Nanobody variants against a Thermoprotei thioesterase

This site on a Thermoprotei thioesterase mixes oily side chains with acidic ones and exposed backbone. A binder must cover the nonpolar surface without leaving polar groups stripped of water and unpaired.

Target sequence: MNNYLRTEPLFNFVGLEFLEISDGFVRARFPYKREILRRGGMVHGGVIMTVIDTVLGTAVMTINDGVDQYTAELKVHFLEPLINGPFTVDGKVIRAGRYLAVAEAQVYDANNRLCALGVGTWFMVKNRNKQVSGGNDHGSS

Starting nanobody: QLQLVESGGGLVQAGGSMRLSCAASRNFDFINMGWHRQAPGKQRELVAKIVIFKISEADSVKGRFTISRDNTKNTVYLQMNSLKVEDTAVYYCAALPASDGRWYWGQGTQVTVSS

Structure prediction before any mutation:
Amino acid sequence: MNNYLRTEPLFNFVGLEFLEISDGFVRARFPYKREILRRGGMVHGGVIMTVIDTVLGTAVMTINDGVDQYTAELKVHFLEPLINGPFTVDGKVIRAGRYLAVAEAQVYDANNRLCALGVGTWFMVKNRNKQVSGGNDHGSS
Amino acid sequence: QLQLVESGGGLVQAGGSMRLSCAASRNFDFINMGWHRQAPGKQRELVAKIVIFKISEADSVKGRFTISRDNTKNTVYLQMNSLKVEDTAVYYCAALPASDGRWYWGQGTQVTVSS
């Protein structure tokens, strides 16, 4: 199950690798690499936010028995610069009701130093069987 | 535009087996893909899903149904064994492509389990 998302440009650009996925929990890892740095040689905050959103969204997907979800809010605290890669991101759902999930993430460097925290809320869309504007809708051509 | 087309449904006796297929109209990497079902008079319910590489099955089908996929054919399968009358429903395939932020659904295929 190594490379099933390698064609996704964002995951490939960052080098994001999923290490563990269980109900409400995701662990992922991404490398230190020049393409994701800002001036000063640390990982760009926008990349960190993107990774956290992805990891937490995936964790929510594992417990979402509905048909869609949307990030409603994501707040990230940048505690230490991400310099010593690789970086580990742990994400977990801390509470899920019928329509909302709250999830949190921690980002660690190679020395196990906590470098970022994230908390967010996802709306979970429960089913209408034809919620699908997706089938024929014009969002399509 | 992405279309999902289910096939393989029909009539089967209790205790029997059936495999459903869901073909996507073009190549996509899927973050989340799965099968839902809706019995008459009931709400649609999740049956089984794959999130990246994590497989999950509803308790009511655990051990009897197996979800799998063939990325080279953009097809998801649901192998249903030891079928029971209560498995009678319309089965819908659903998928979330990695590159597209929206869910796609098939039109459904009827599975009828007779005693």

Numbering runs sequentially along each chain, not by an antibody scheme. All structures and outcomes here are computed predictions; none is measured. Each variant is built on the best design so far, initially the starting nanobody.

Would the F30L, S56K variant outcompete the starting design for the target?

Result: No, it is predicted to lose. Binder F30 in CDR1 only grazes target Y4, as S56 in CDR2 does target D23. The variant has no reliable pose, and such light contacts do not explain the loss.

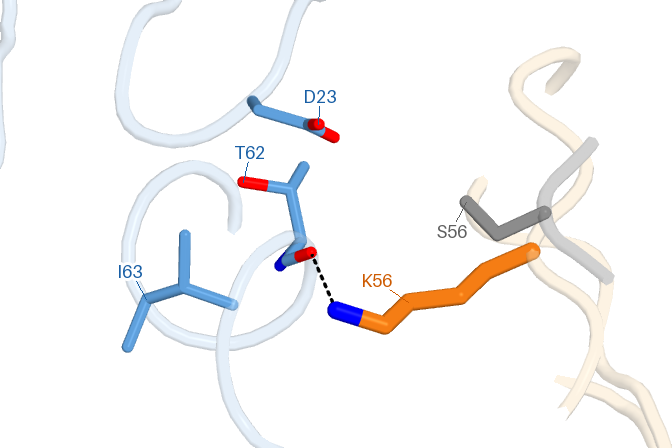
S56K beside target D23, T62 and I63, with the old side chain gray, the new one orange and target residues blue. The close-ups each come from a single predicted structure, whose polar contacts are dashed; the description keeps to bonds found in a majority of the models.

Does F53I strengthen binding to the target?

Result: No, predicted binding gets weaker. Binder F53 in CDR2 rests against target M1, F18 and I21. The variant cannot be placed confidently, but isoleucine probably covers this nonpolar patch less well than a flat ring.

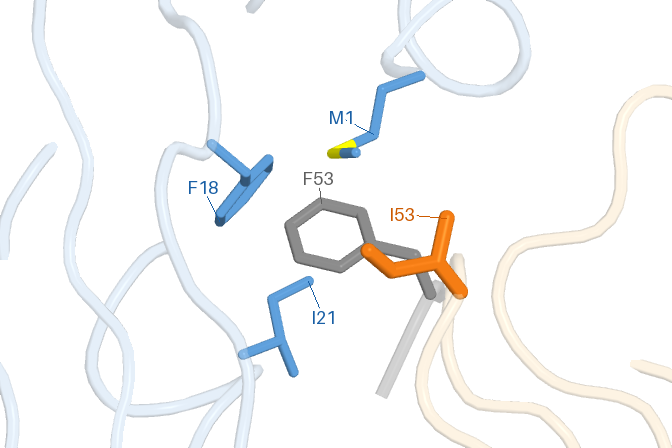
F53I with target M1, F18 and I21.

Can V51F be regarded as beneficial for engaging the target?

Result: No, it is predicted to be highly detrimental. Binder V51 in CDR2 sits against target M61 and T62, on a helix. No dependable pose emerges, and the ring may simply be too large.

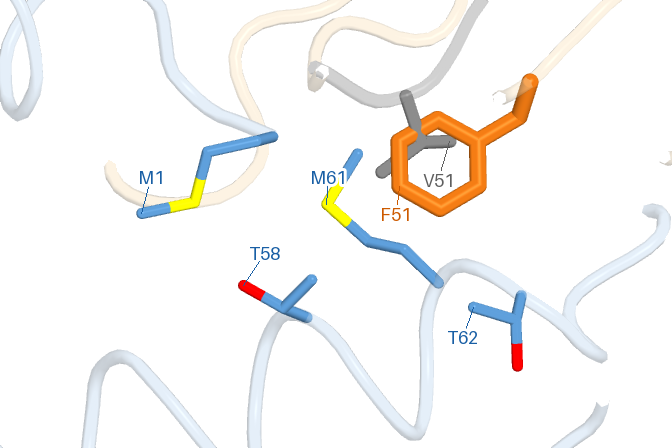
V51F with target T58, M61 and T62.

Would the I52M, L96F variant outcompete the best design so far?

Result: No, it is expected to lose heavily. Binder I52 in CDR2 meets target Y4, F18 and I21, while L96 in CDR3 meets target M61. Both edits stay hydrophobic, suggesting a problem of shape, but the pose is uncertain and neither can be blamed alone.

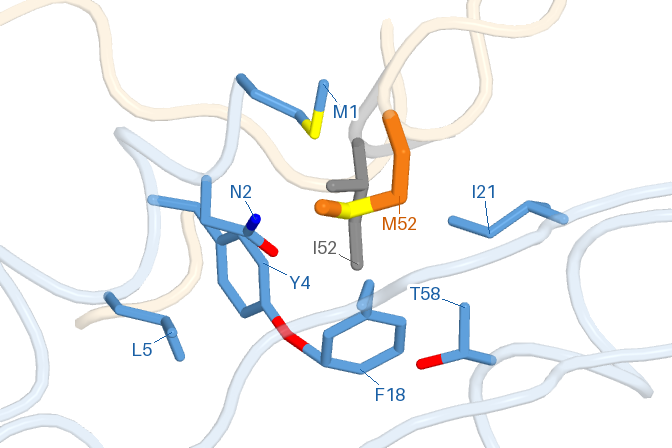
I52M with target residues including Y4, F18 and I21.

Do F53L and G101K strengthen binding?

Result: No, modelled binding gets much weaker. Binder position 53 gives up the ring that covers target M1, F18 and I21. G101 in CDR3 has no lasting contact, though replacing glycine could restrict the loop. Without a trustworthy pose, either edit may be responsible.

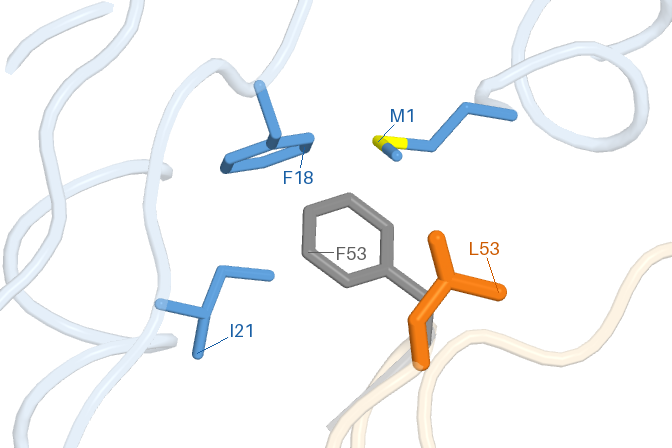
F53L with target M1, F18 and I21.

Can F53V with K54S be regarded as beneficial?

Result: No, the pair is predicted to be very harmful. Binder K54 in CDR2 lies along target I21 and S22 and forms a salt bridge with D23. The new pose is unresolved, but shortening both this side chain and its aromatic neighbor probably removes much of the loop's contact surface.

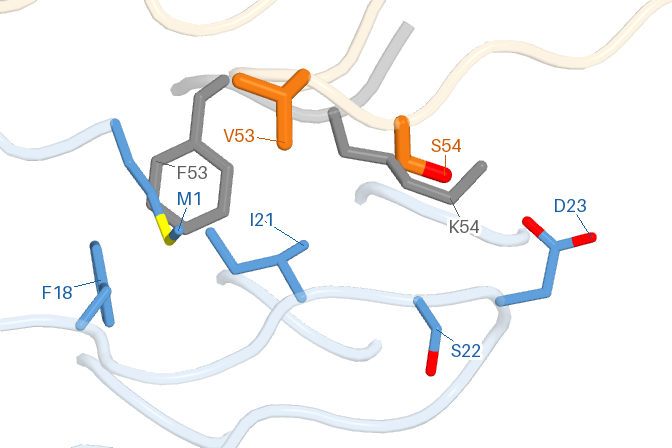
F53V and K54S with target F18, I21, S22 and D23.

Would the V51L variant outcompete the best design so far?

Result: No, it is predicted to fall far behind. Leucine adds just one carbon, yet leaves no convincing pose. Together with V51F, this suggests little spare room against target M61 and T62.

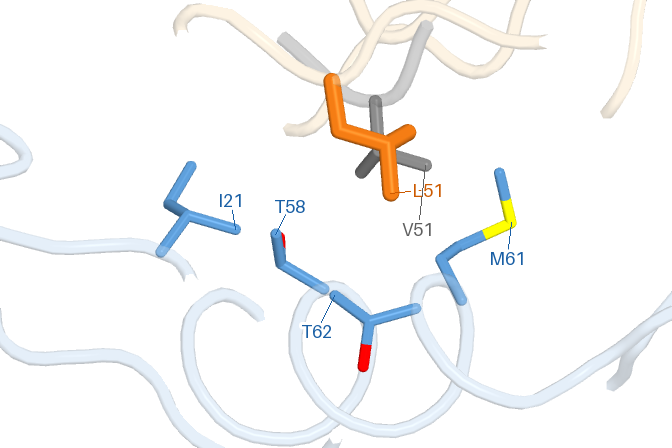
V51L with target I21, T58, M61 and T62.

Does K54V strengthen binding?

Result: No, computed binding gets much weaker. Valine cannot keep lysine's salt bridge to target D23 and may be too short to lie along target I21 and S22. The pose is too uncertain to confirm this.

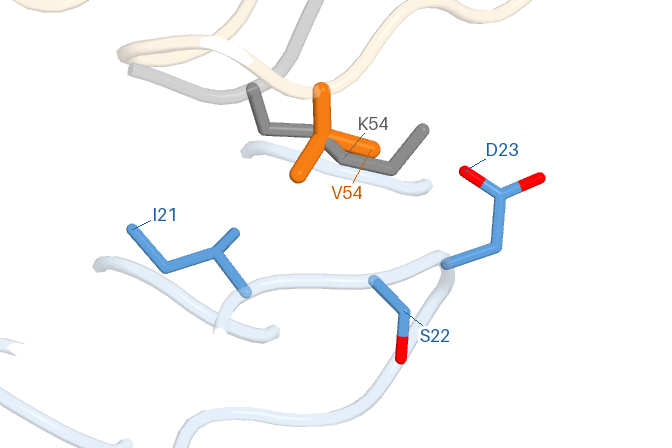
K54V with target I21, S22 and D23.

Can I31N with K54F be regarded as beneficial?

Result: Yes, the pair is predicted to help, and both edits are carried forward. Binder F54 gives up the salt bridge but presses against target I21, S22, D23 and T62. In CDR1, position 31 leaves target M61 and brushes Y4 and E8. The pose shifts, and binder F53 gains target Y4 and E20. Broader packing may outweigh the lost charge, though neither edit is tested alone.

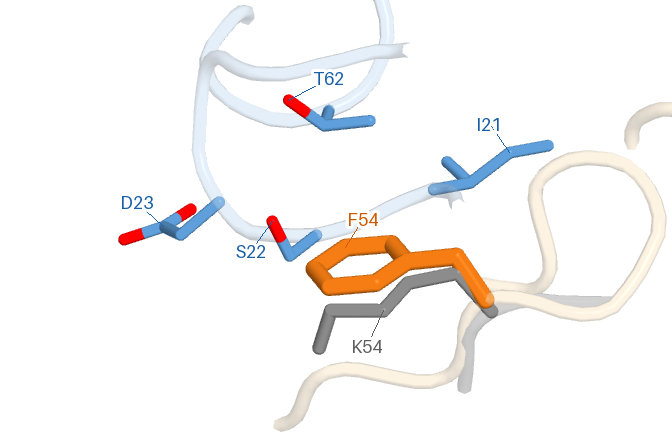
K54F with target I21, S22, D23 and T62.

Would the S56K variant outcompete the best design so far?

Result: Yes, it is predicted to win, and the edit is kept. Binder S56 has no stable contact here, whereas lysine forms a salt bridge with target D23 and a hydrogen bond to the T62 backbone. This apparently outweighs what the shifted pose loses: binder K49's bond to that backbone and binder W103's hold on target V67. The earlier loss with S56K may reflect F30L or the different surrounding residues.

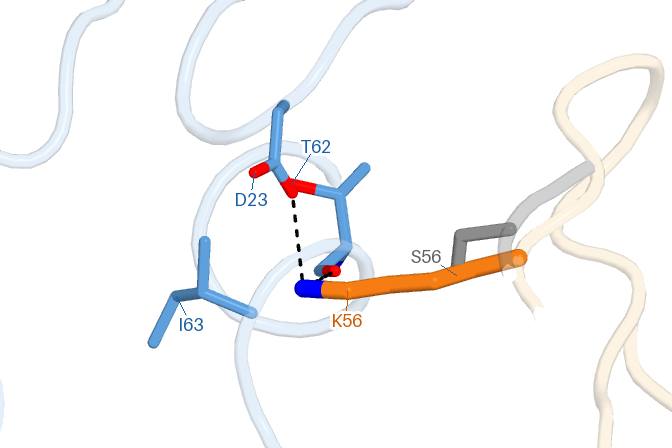
S56K with target D23, T62 and I63.

Do N31D and I52T strengthen binding?

Result: No, predicted binding gets much weaker. In the best design so far, binder N31 rests on target Y4 and hydrogen-bonds to E8. Aspartate pairs with target R6 instead, in a shifted pose. Binder T52 keeps target Y4 and I21 but loses F18. Reduced hydrophobic contact, an acid near target E8, or both could be costly.

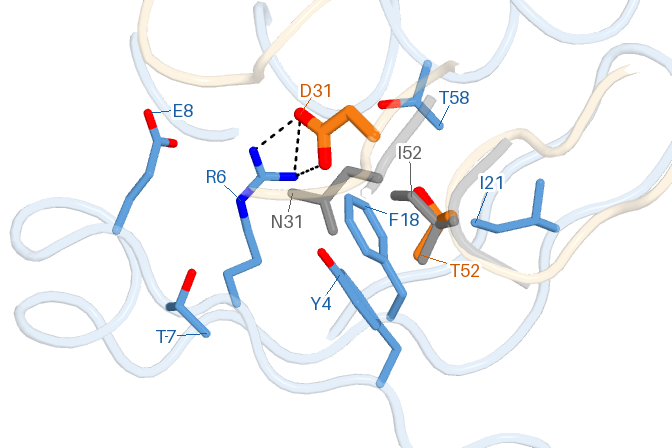
N31D and I52T with target Y4, R6, E8, F18 and I21.

Can N31H with R102Q be regarded as beneficial?

Result: No, the pair is predicted to be detrimental. Binder H31 only skims target Y4, E8 and M61, without asparagine's hydrogen bond. In CDR3, Q102 loses arginine's faint contact with target N136. As the pose moves, binder F30 takes up target Y4 while binder F53 lets it go, an exchange that seemingly does not compensate.

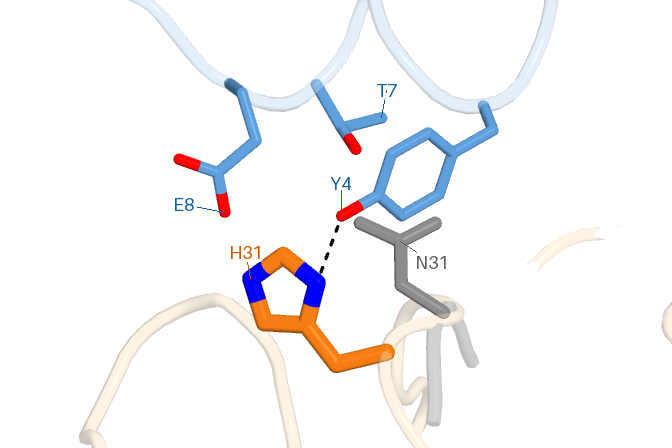
N31H with target Y4, T7 and E8.

Would the N31D, K49H variant outcompete the best design so far?

Result: No, it is expected to lose by a wide margin. Binder K49 in CDR2 hydrogen-bonds to the backbone of target M61 and N64, which histidine may not reach. Aspartate could also repel target E8, asparagine's partner. No reliable pose is available, and the two effects cannot be separated.

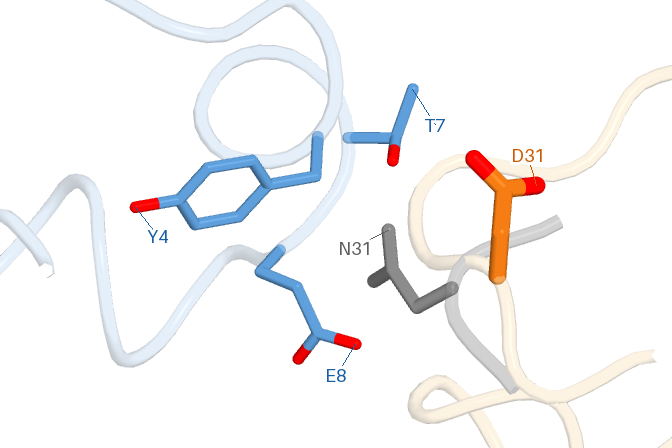
N31D, laid onto the earlier design's pose, with target Y4, T7 and E8.

Do N32Y and L96R strengthen binding?

Result: Yes, predicted binding strengthens, and both edits are kept. Binder Y32 in CDR1 lies against target M61, as asparagine does, perhaps covering it more fully. Binder R96 grazes that methionine, where L96 by now has no steady contact. The pose shifts: binder D29 and K49 gain hydrogen bonds to the backbone of target T7 and T62, respectively. Binder N31 trades its bond to target E8 for packing against M61, and binder K56 loses its bond to target T62. Credit belongs to the pair.

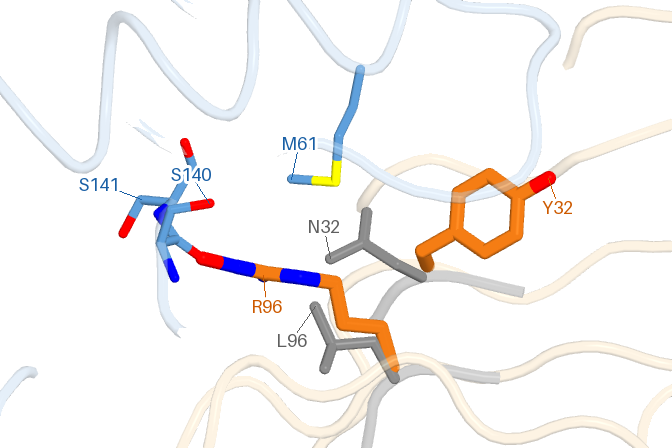
N32Y and L96R with target M61, S140 and S141.

Can R96Y with R102Q be regarded as beneficial?

Result: No, the pair is computed to be detrimental. Binder Y96 sits more firmly on target M61 than arginine does, while Q102 loses light contacts with target N136, D137 and H138. These changes explain little, although removing two positive charges near an acidic surface may matter.

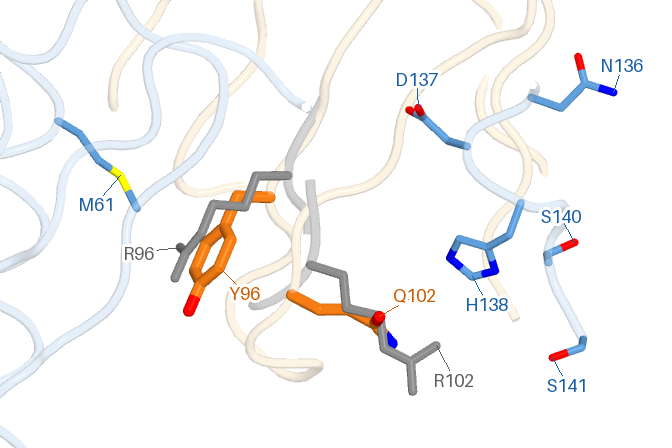
R96Y and R102Q with target M61, N136, D137 and H138.

The best design overall carries I31N, N32Y, K54F, S56K and L96R. It is predicted to bind far better than the start, with a confidently modelled interface.

Final sequence: QLQLVESGGGLVQAGGSMRLSCAASRNFDFNYMGWHRQAPGKQRELVAKIVIFFIKEADSVKGRFTISRDNTKNTVYLQMNSLKVEDTAVYYCAARPASDGRWYWGQGTQVTVSS

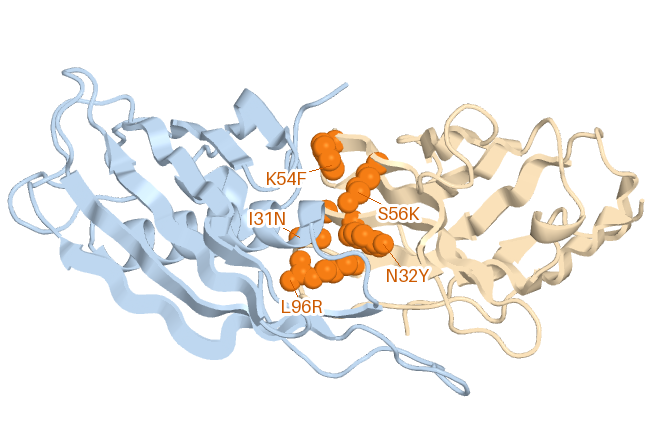
The final complex, with the target pale blue, the binder pale orange and side chains that differ from the start as orange spheres.

The predictions favor a binder whose CDR2 supplies a closely fitted hydrophobic core: small V51 against target M61 and T62, branched I52 against target Y4, F18 and I21, and rings at 53 and 54 along the target stretch from F18 to D23. Long positive side chains flank it, with binder K49 bonding to the target backbone and D65, and binder K56 pairing with target D23 and D65. Binder N31, Y32 and W103 gather around target M61, while binder D29 holds target T7.

They disfavor more bulk at binder position 51, aliphatic replacements at 53 and short side chains at 54. Variants that replace binder K49, I52 or R102, or put aspartate or histidine at 31, also fare worse, though that evidence comes only from paired edits.